The binder covered a patch of a YtkA-like domain-containing protein made up of a stretch of β-strand surface and a neighbouring loop rich in proline and arginine.

Target sequence: MKLKFALLALALLLPSAAAHDTVNAGNAALEWHTDTNEKLQVDADTTLTLTLRVGERVLKAAECRCTLLLYPGAVSPRVRPSVLKTDTDADGNLTAVITVDKPGPYALVVDGRPLKLTDFAPFRATLNLTAAEDVYNN

Starting design, an 86-residue minibinder: MEEFEHFEAYLAENYDDETYEKIMEAREKVYDGNIDNIKKFAKFLKKHSKDKKHFLELLKLFASEAPDIKKGYKIAAKLLELYDEN

Predicted starting complex, target first:
């Protein structure tokens, strides 16, 4: 009896934590984090960090011609995105600083092209981000 | 063009909202096989290009980002033909 309930509780904890930070696009996987509780802080700079994987290999930011487009709400041809400037952190991960002035949903498109066409297939992934006025209280 | 290796990013950085919207709406339709949609896209790209060299640079970005690169280059060649007709 105790073992059955413990397994259920453990299963609920594990999938929920992993699912929030990873997005798949083709054979590419993008793990993402922010320095503001995995959200965007309204009216302040948020640093987003992306770790890129293709198969079992972790890509360095320098191996990707990555373009980051931030849409308020959803991706739409009727909405002009913000083009984010990118940088590289000390571990070689891709970073971007994001500043938004309104709370609510945002879509971040990550369009990745290889420097050498045989390194990985081009990918286009969308991250669903939430901006809040207080990222710790919701 | 070297500063912008991405068609959408280039448009977002270099055009106002109305122009961006019209070009992107026309772009979405060029793969449906309807020549009128290709003509419309060529017309908007030409209208918003400084000269033929700039138009060609936009075509290179458009083609390199196409879902099917071979099909993208075929459409780009047709767009180039239409430049002189508009």
């Amino acid at each position: 009896m105790k073992l059955k309930f413990a397994l259920l509780a453990l299963a609920l904890l594990l999938p929920s934590a992993a699912a929030h930070d990873t997005v798949n696009a083709g054979n590419a996987a993008l793990e993402w984090h922010t320095d503001t509780n995995e959200k965007l802080q309204v009216d302040a700079d948020t640093t987003l960090t992306l770790t890129l994987r293709v198969g079992e290999r972790v890509l360095k930011a320098a191996e990707c011609r990555c373009t980051l487009l931030l849409y308020p709400g959803a991706v739409s041809p009727r909405v002009r995105p913000s083009v984010l400037k990118t940088d590289t952190d000390a571990d070689g991960n891709l970073t971007a600083v994001i500043t938004v002035d309104k709370p609510g949903p945002y879509a971040l498109v990550v369009d990745g092209r290889p420097l050498k066409l045989t390194d990985f297939a081009p990918f286009r992934a969308t991250l669903n981000l939430t901006a809040a006025e207080d990222v710790y209280n919701n | 063009m070297e500063e912008f290796e991405h068609f959408e990013a280039y448009l977002a950085e270099n055009y106002d909202d109305e122009t961006y919207e019209k070009i992107m709406e026309a772009r979405e339709k060029v793969y449906d096989g309807n020549i009128d949609n290709i003509k419309k896209f060529a017309k908007f790209l030409k209208k918003h290009s400084k000269d033929k060299k700039h138009f060609l640079e936009l075509l290179k970005l458009f083609a390199s980002e196409a879902p099917d690169i071979k099909k993208g280059y075929k459409i780009a060649a047709k767009l180039l033909e239409l430049y002189d007709e508009n």

On the target's strands lay Arg65, Thr67, Leu69, Tyr71, Asp111, Arg113 and Arg124, which the binder met with its N-terminal loop, the start of helix 1 and one residue of helix 4. The target's loop, from Pro77 to Val83, lay against binder helices 1 and 2.

All structures and effects described here came from computational prediction, and none was confirmed by experiment. Every mutation was in the binder, and each mutant was compared with the reference, meaning the best design up to that point.

## Mutant 1: E8Y + M24V

E8Y + M24V was predicted to impair binding severely, and no reliable complex emerged. Binder Glu8, in helix 1, had touched target Leu69, hydrogen-bonded to Tyr71 and formed a salt bridge with Arg124, while Met24 in helix 2 had rested on Pro77. Tyrosine removed the charge and valine shortened the reach, so either could have been responsible. The starting design remained the reference.

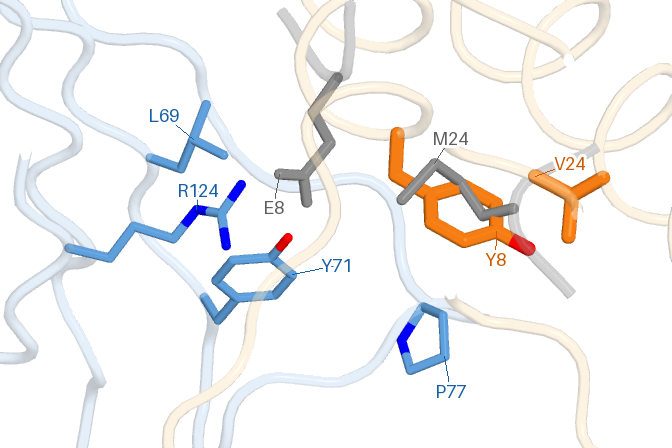
E8Y + M24V near target Leu69, Tyr71, Pro77 and Arg124, with old side chains in gray, new ones in orange and target residues in blue. The close-ups each come from a single predicted structure, whose polar contacts are dashed; some don't hold up in repeat predictions, and the text doesn't count them.

## Mutant 2: H6S + Y20F

With H6S + Y20F, predicted binding was sharply reduced and the binder's placement became uncertain. His6, in the N-terminal loop, had lain against target Thr67 and hydrogen-bonded to Asp111, a distance serine may have been too short to span. Tyr20 in helix 2 had covered target Val79, Arg80 and Pro81. Phenylalanine removed only its hydroxyl, but the cost of that could not be separated from H6S.

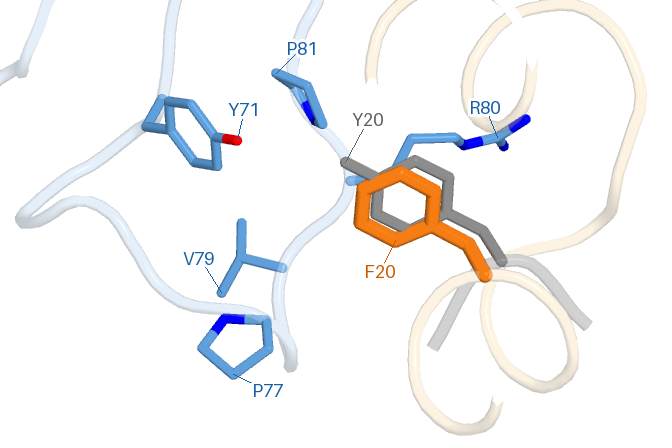
Y20F with target Tyr71, Pro77, Val79, Arg80 and Pro81.

## Mutant 3: A12W + Y20Q

A12W + Y20Q scored far below the reference, without a dependable binding mode. Binder Ala12 in helix 1 had sat against target Arg80 and Pro81, with a backbone hydrogen bond to Arg80. Tryptophan plausibly crowded this close approach, while glutamine removed the ring that Tyr20 had laid on the same loop.

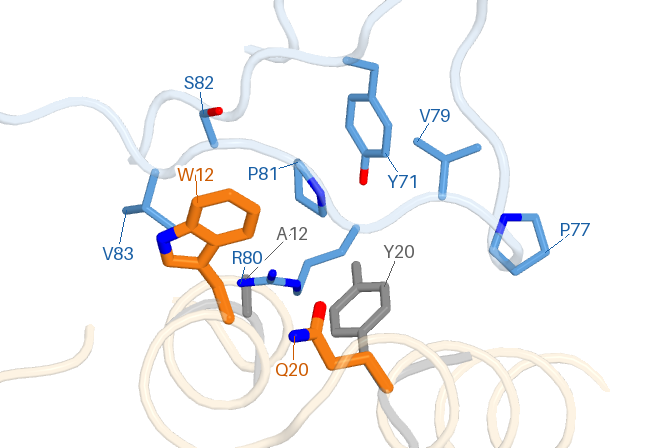
A12W + Y20Q overlaid on the earlier design's pose, with target Tyr71, Pro77 and Val79 through Val83.

## Mutant 4: H6N + S64N

H6N + S64N was predicted to improve binding and became the reference. Binder Asn6 kept the contact with target Thr67 and the hydrogen bond to Asp111, whose carboxylate is a natural partner for an amide donor. Asn64 in helix 4 retained the backbone hydrogen bond to target Arg113.

The contacts did not explain the gain. Binder Glu8 actually lost its hydrogen bond to Tyr71, and binder Glu65 came close to the like-charged Asp111.

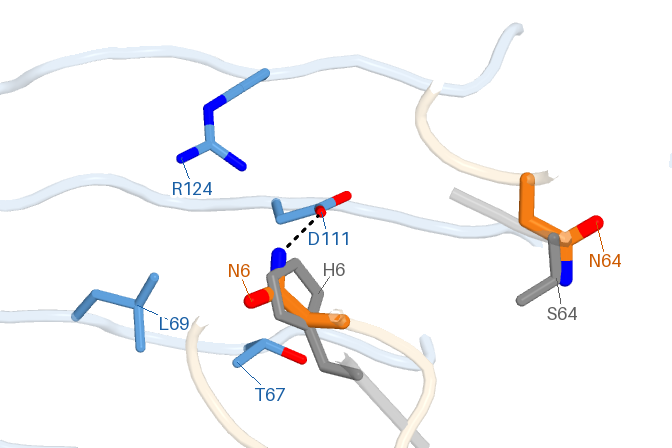
H6N + S64N, shown with target Thr67, Leu69, Asp111 and Arg124.

## Mutant 5: N6K + N64D

The modelled interface deteriorated badly with N6K + N64D, leaving no trustworthy pose. On paper, binder Lys6 complemented target Asp111 and binder Asp64 complemented Arg113. Those two target residues lie near each other, however, so each new charge may also have met a repelling neighbour. Both asparagines stayed.

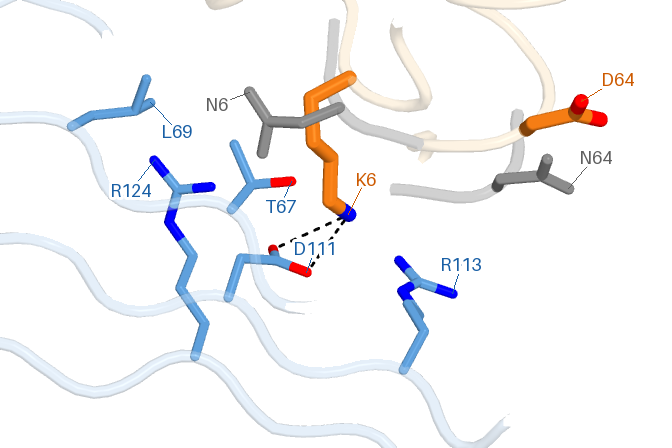
N6K + N64D with target Thr67, Leu69, Asp111, Arg113 and Arg124.

## Mutant 6: A12G + D17N

A12G + D17N greatly reduced predicted binding, and the binder could not be placed with confidence. Both positions had engaged target Arg80. Glycine removed the methyl group of Ala12 and tends to loosen helices, while asparagine neutralised Asp17 in helix 2, which had made a salt bridge to that arginine.

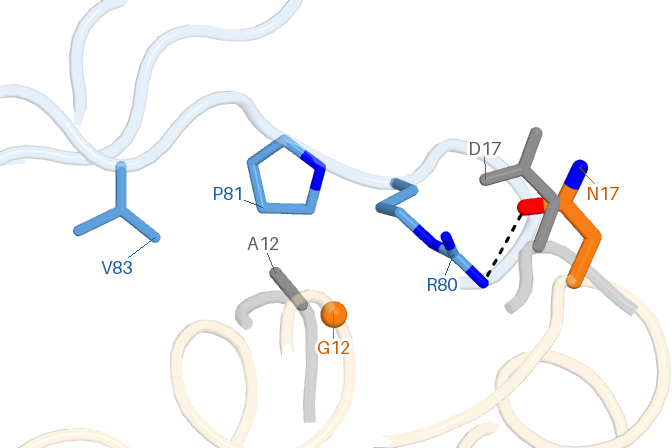
A12G + D17N beside target Arg80, Pro81 and Val83.

## Mutant 7: A12K + Y15N

A12K + Y15N also scored far below the reference and gave no convincing complex. Lysine put a long, positive side chain where Ala12 had fitted against target Arg80, a likely mismatch in both size and charge. Binder Tyr15, in the loop after helix 1, had only grazed Arg80, though it may have supported the binder's own fold.

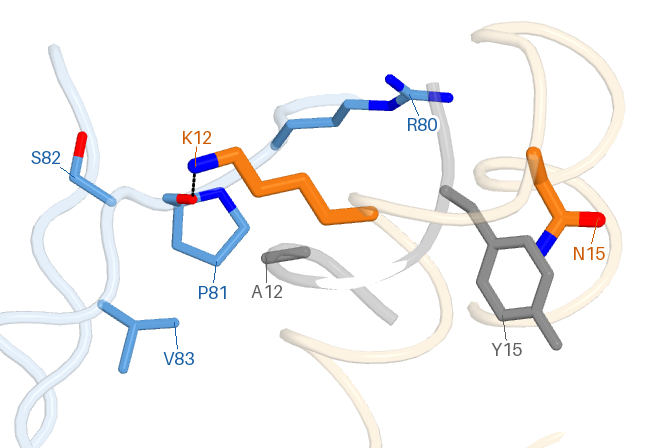
A12K + Y15N with target Arg80, Pro81, Ser82 and Val83.

## Mutant 8: Y20M + N64Y

For Y20M + N64Y, predicted binding fell steeply. Binder Met20 touched only target Arg80, giving up Val79 and Pro81, and Ala12 no longer packed against Arg80. Tyr64 kept the backbone hydrogen bond to target Arg113 and added packing there, while binder Tyr15 and Asp16 gained backbone hydrogen bonds to Arg80. These additions did not rescue the mutant, perhaps because a flexible methionine covered the loop less well than a flat ring.

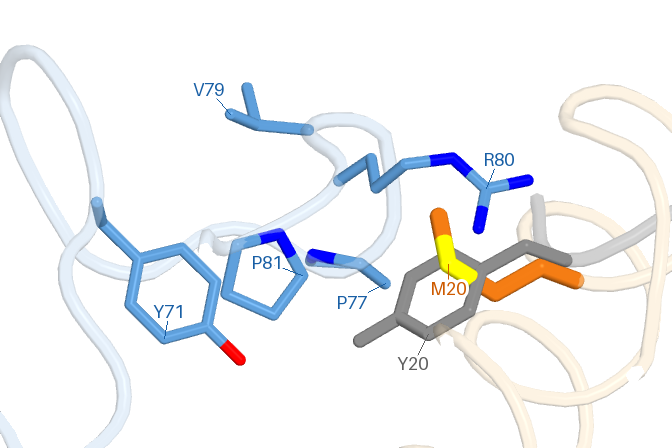
Y20M with target Tyr71, Pro77, Val79, Arg80 and Pro81.

## Mutant 9: Y20R + E25K

Y20R + E25K was predicted to impair binding heavily, with no well-defined pose. Arginine replaced the ring lying on target Arg80, and lysine reversed the charge of binder Glu25, which had paired with Arg78. Repulsion between helix 2 and the positive loop was a reasonable explanation, alongside the lost aromatic packing.

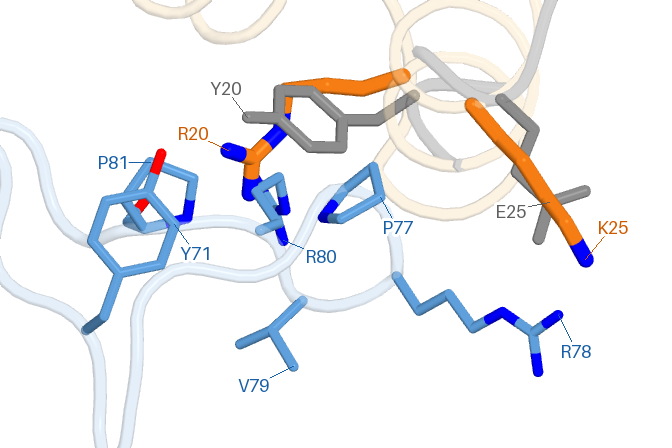
Y20R + E25K overlaid on the earlier design's pose, with target Tyr71 and Pro77 through Pro81.

## Mutant 10: E5D + A63V

E5D + A63V scored above the reference and replaced it. In the N-terminal loop, Asp5 preserved the packing and salt bridge that Glu5 had made with target Arg65, and it also touched Arg113. Binder Asn64 gained packing against Arg113 as well. The shorter acid may have settled better between the two arginines. Position 63 in helix 4 had no consistent target contact before or after, but an indirect contribution from valine remained possible.

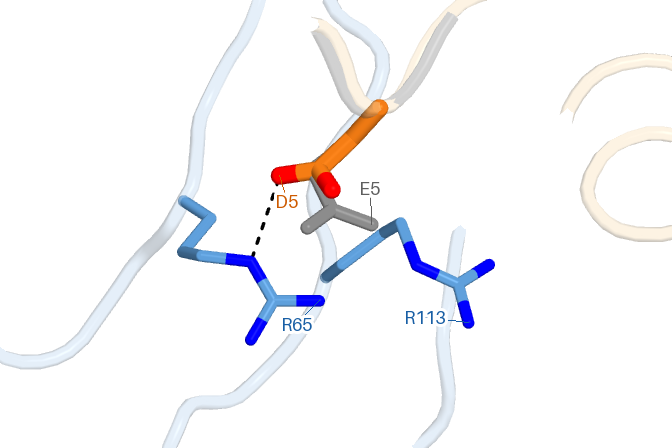
E5D with target Arg65 and Arg113.

## Mutant 11: N6V + D17E

Predicted binding was drastically reduced by N6V + D17E, and the docking became unreliable. Valine could not donate the side-chain hydrogen bond that binder Asn6 had made to target Asp111. Glu17 kept its charge, but the extra methylene may have disturbed the salt bridge to target Arg80.

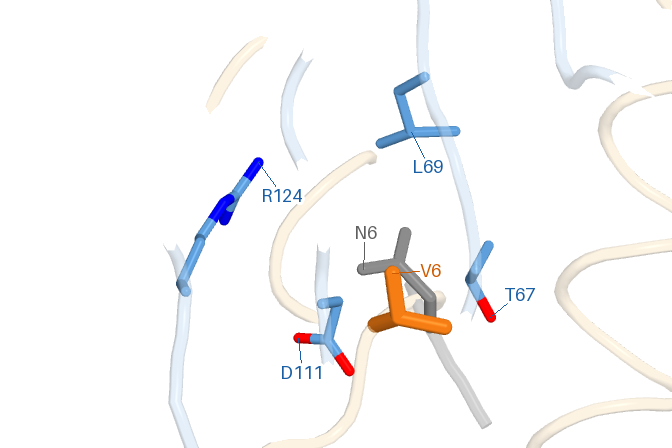
N6V with target Thr67, Leu69, Asp111 and Arg124.

## Mutant 12: F4Y + E25I

The modelled interface improved with F4Y + E25I, and both mutations were carried forward. Binder Ile25 packed against target Arg78 in place of the Glu25 salt bridge, and nearby Glu21 took up a salt bridge with that arginine. This suggested a useful division of labour, with a nonpolar side chain against the arginine and an acid for its charge. Binder Glu28 lost contact with Pro77. Loop position 4 made no stable target contact as either residue, so its share was unclear.

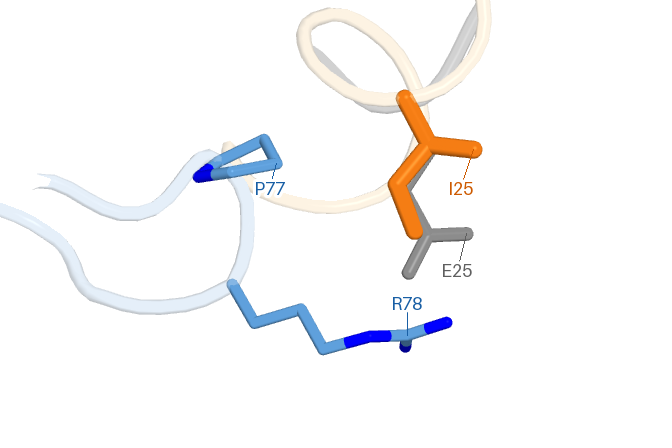
E25I beside target Pro77 and Arg78.

## Mutant 13: N6L + A12Q

N6L + A12Q fell far below the new reference, and no credible pose was found. Leucine resembles asparagine in size but offered no hydrogen bond to target Asp111. Glutamine again added bulk where binder Ala12 had closely approached target Arg80 and Pro81.

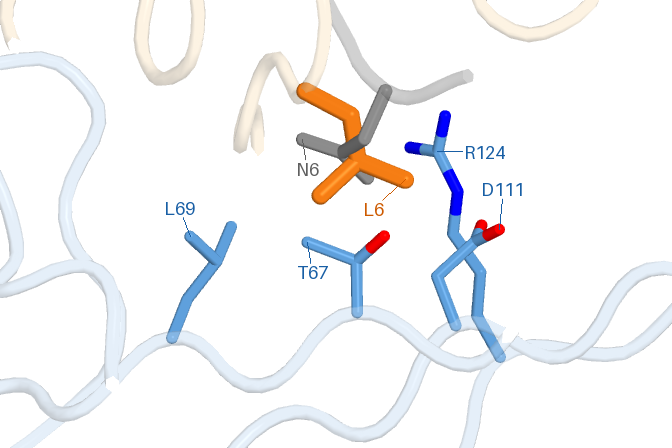
N6L with target Thr67, Leu69, Asp111 and Arg124.

## Mutant 14: D5G + M24L

D5G + M24L was predicted to impair binding strongly. Binder Gly5 had no lasting target contact, so the salt bridge to Arg65 and the packing on Arg65 and Arg113 disappeared. Leu24 still touched target Pro77, making the missing acid the more obvious suspect. The loop contacts shifted too: binder Ala12 lost its packing on Arg80 and Tyr20 lost Val79, while Asp16 gained a backbone hydrogen bond to Arg80.

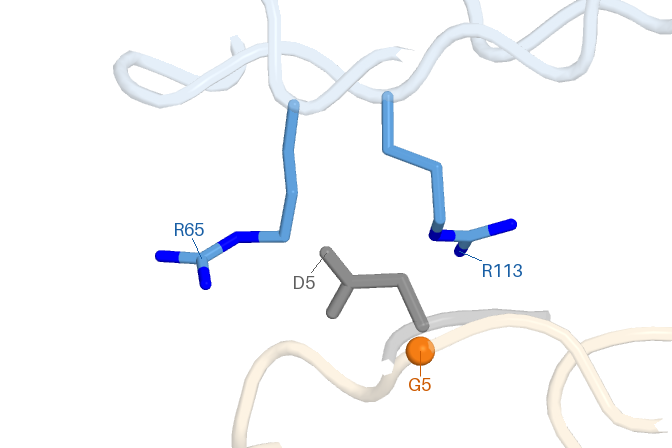
D5G with target Arg65 and Arg113.

## Mutant 15: E8D + A12V

With E8D + A12V, the modelled interface deteriorated greatly. Binder Asp8 touched target Leu69 but lacked the Glu8 salt bridge to Arg124, probably for want of reach. Val12 kept the contacts of alanine and added target Val83, yet Tyr20 lost Val79. The branched side chain may have nudged the loop away from helix 2.

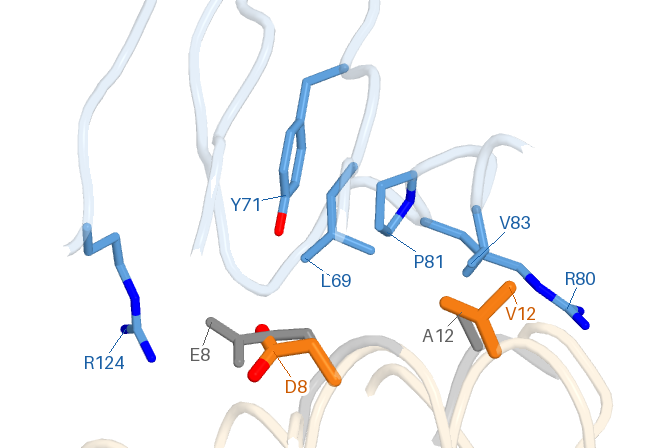
E8D + A12V with target Leu69, Tyr71, Arg80, Pro81, Val83 and Arg124.

## Mutant 16: A12T + E21D

A12T + E21D scored below the reference. Binder Thr12 held on to target Arg80 but exchanged Pro81 for Val83, and Tyr20 again lost Val79. Asp21 scarcely reached target Arg78, whose salt bridge passed to binder Glu28. Binder Asp17 gained packing on Arg80, while Asn64 lost its backbone hydrogen bond to Arg113, hinting at a shift across the whole interface.

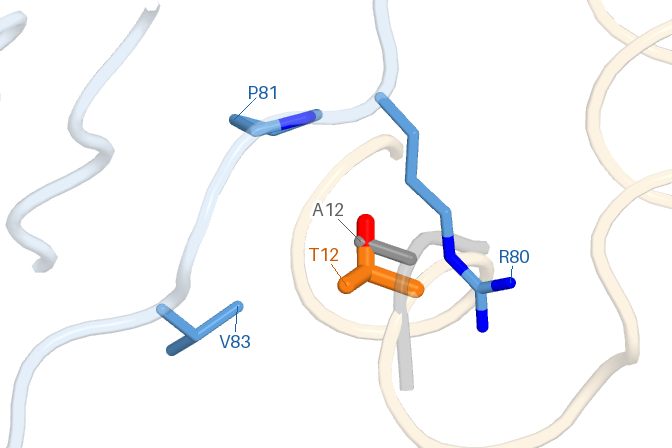
A12T beside target Arg80, Pro81 and Val83.

## Mutant 17: N6R + E21K

N6R + E21K reduced predicted binding and was not kept. Binder Arg6 still touched target Thr67 and formed a salt bridge with Asp111, but it also pressed against the like-charged Arg113. Binder Asp5 lost its packing on Arg65 and Arg113, and Asn64 lost its packing on Arg113. Lys21 touched target Arg78 but could no longer pair with its charge, so the new salt bridge came at the cost of an existing one.

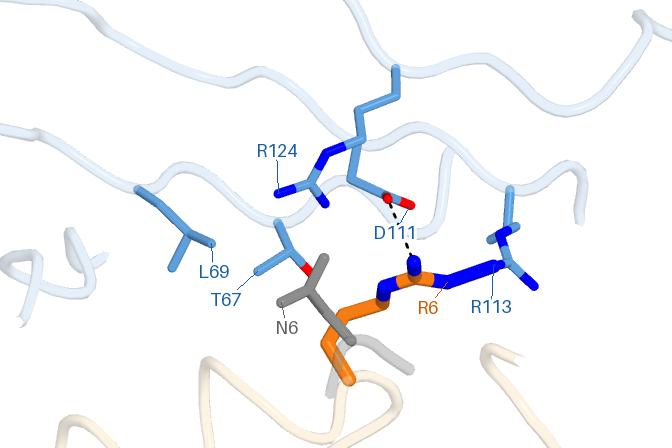
N6R with target Thr67, Leu69, Asp111, Arg113 and Arg124.

## The best design and what the predictions favored

Mutant 12 was the best overall, carrying F4Y + E5D + H6N + E25I + A63V + S64N. It scored far above the starting design, and its interface was modelled with confidence.

Final sequence: MEEYDNFEAYLAENYDDETYEKIMIAREKVYDGNIDNIKKFAKFLKKHSKDKKHFLELLKLFVNEAPDIKKGYKIAAKLLELYDEN

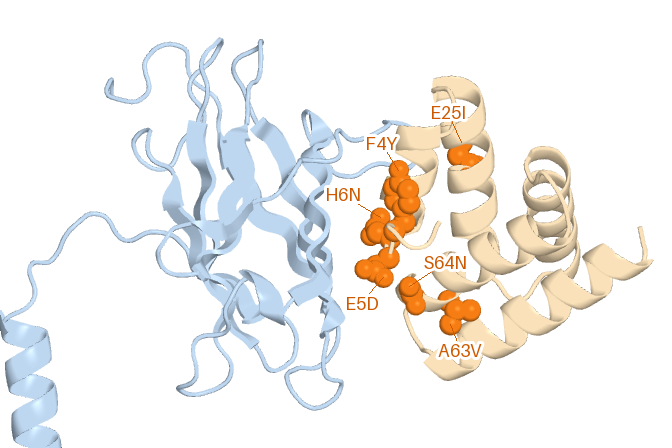
The final complex, with the target in pale blue, the binder in pale orange and side chains that differ from the start as orange spheres.

Mutations always came in pairs, so the preferences at single positions were inferences. The predictions favored binder acids with the right reach for the target's arginines: Asp5 for Arg65, Glu8 for Arg124, Asp17 for Arg80 and Glu21 for Arg78. Binder Glu65 also paired with Arg124, despite lying near Asp111. A compact, neutral hydrogen-bond donor suited binder position 6, facing target Thr67 and Asp111, and Asn64 supplied a backbone hydrogen bond and packing at Arg113.

Against the target's loop, the predictions favored a small alanine at binder position 12 and tyrosine at 20, spanning Val79, Arg80 and Pro81. Every mutant that altered either scored lower. Around them, binder Met24 and Ile25 provided nonpolar contact with Pro77 and Arg78, while Ala9 and Glu13 lay on Val83.

The changes to avoid, by these predictions, were new positive charges near the target's arginines, nonpolar residues at binder position 6, extra bulk or glycine at 12, loss of the acid at 5, and shorter acids at 8 or 21.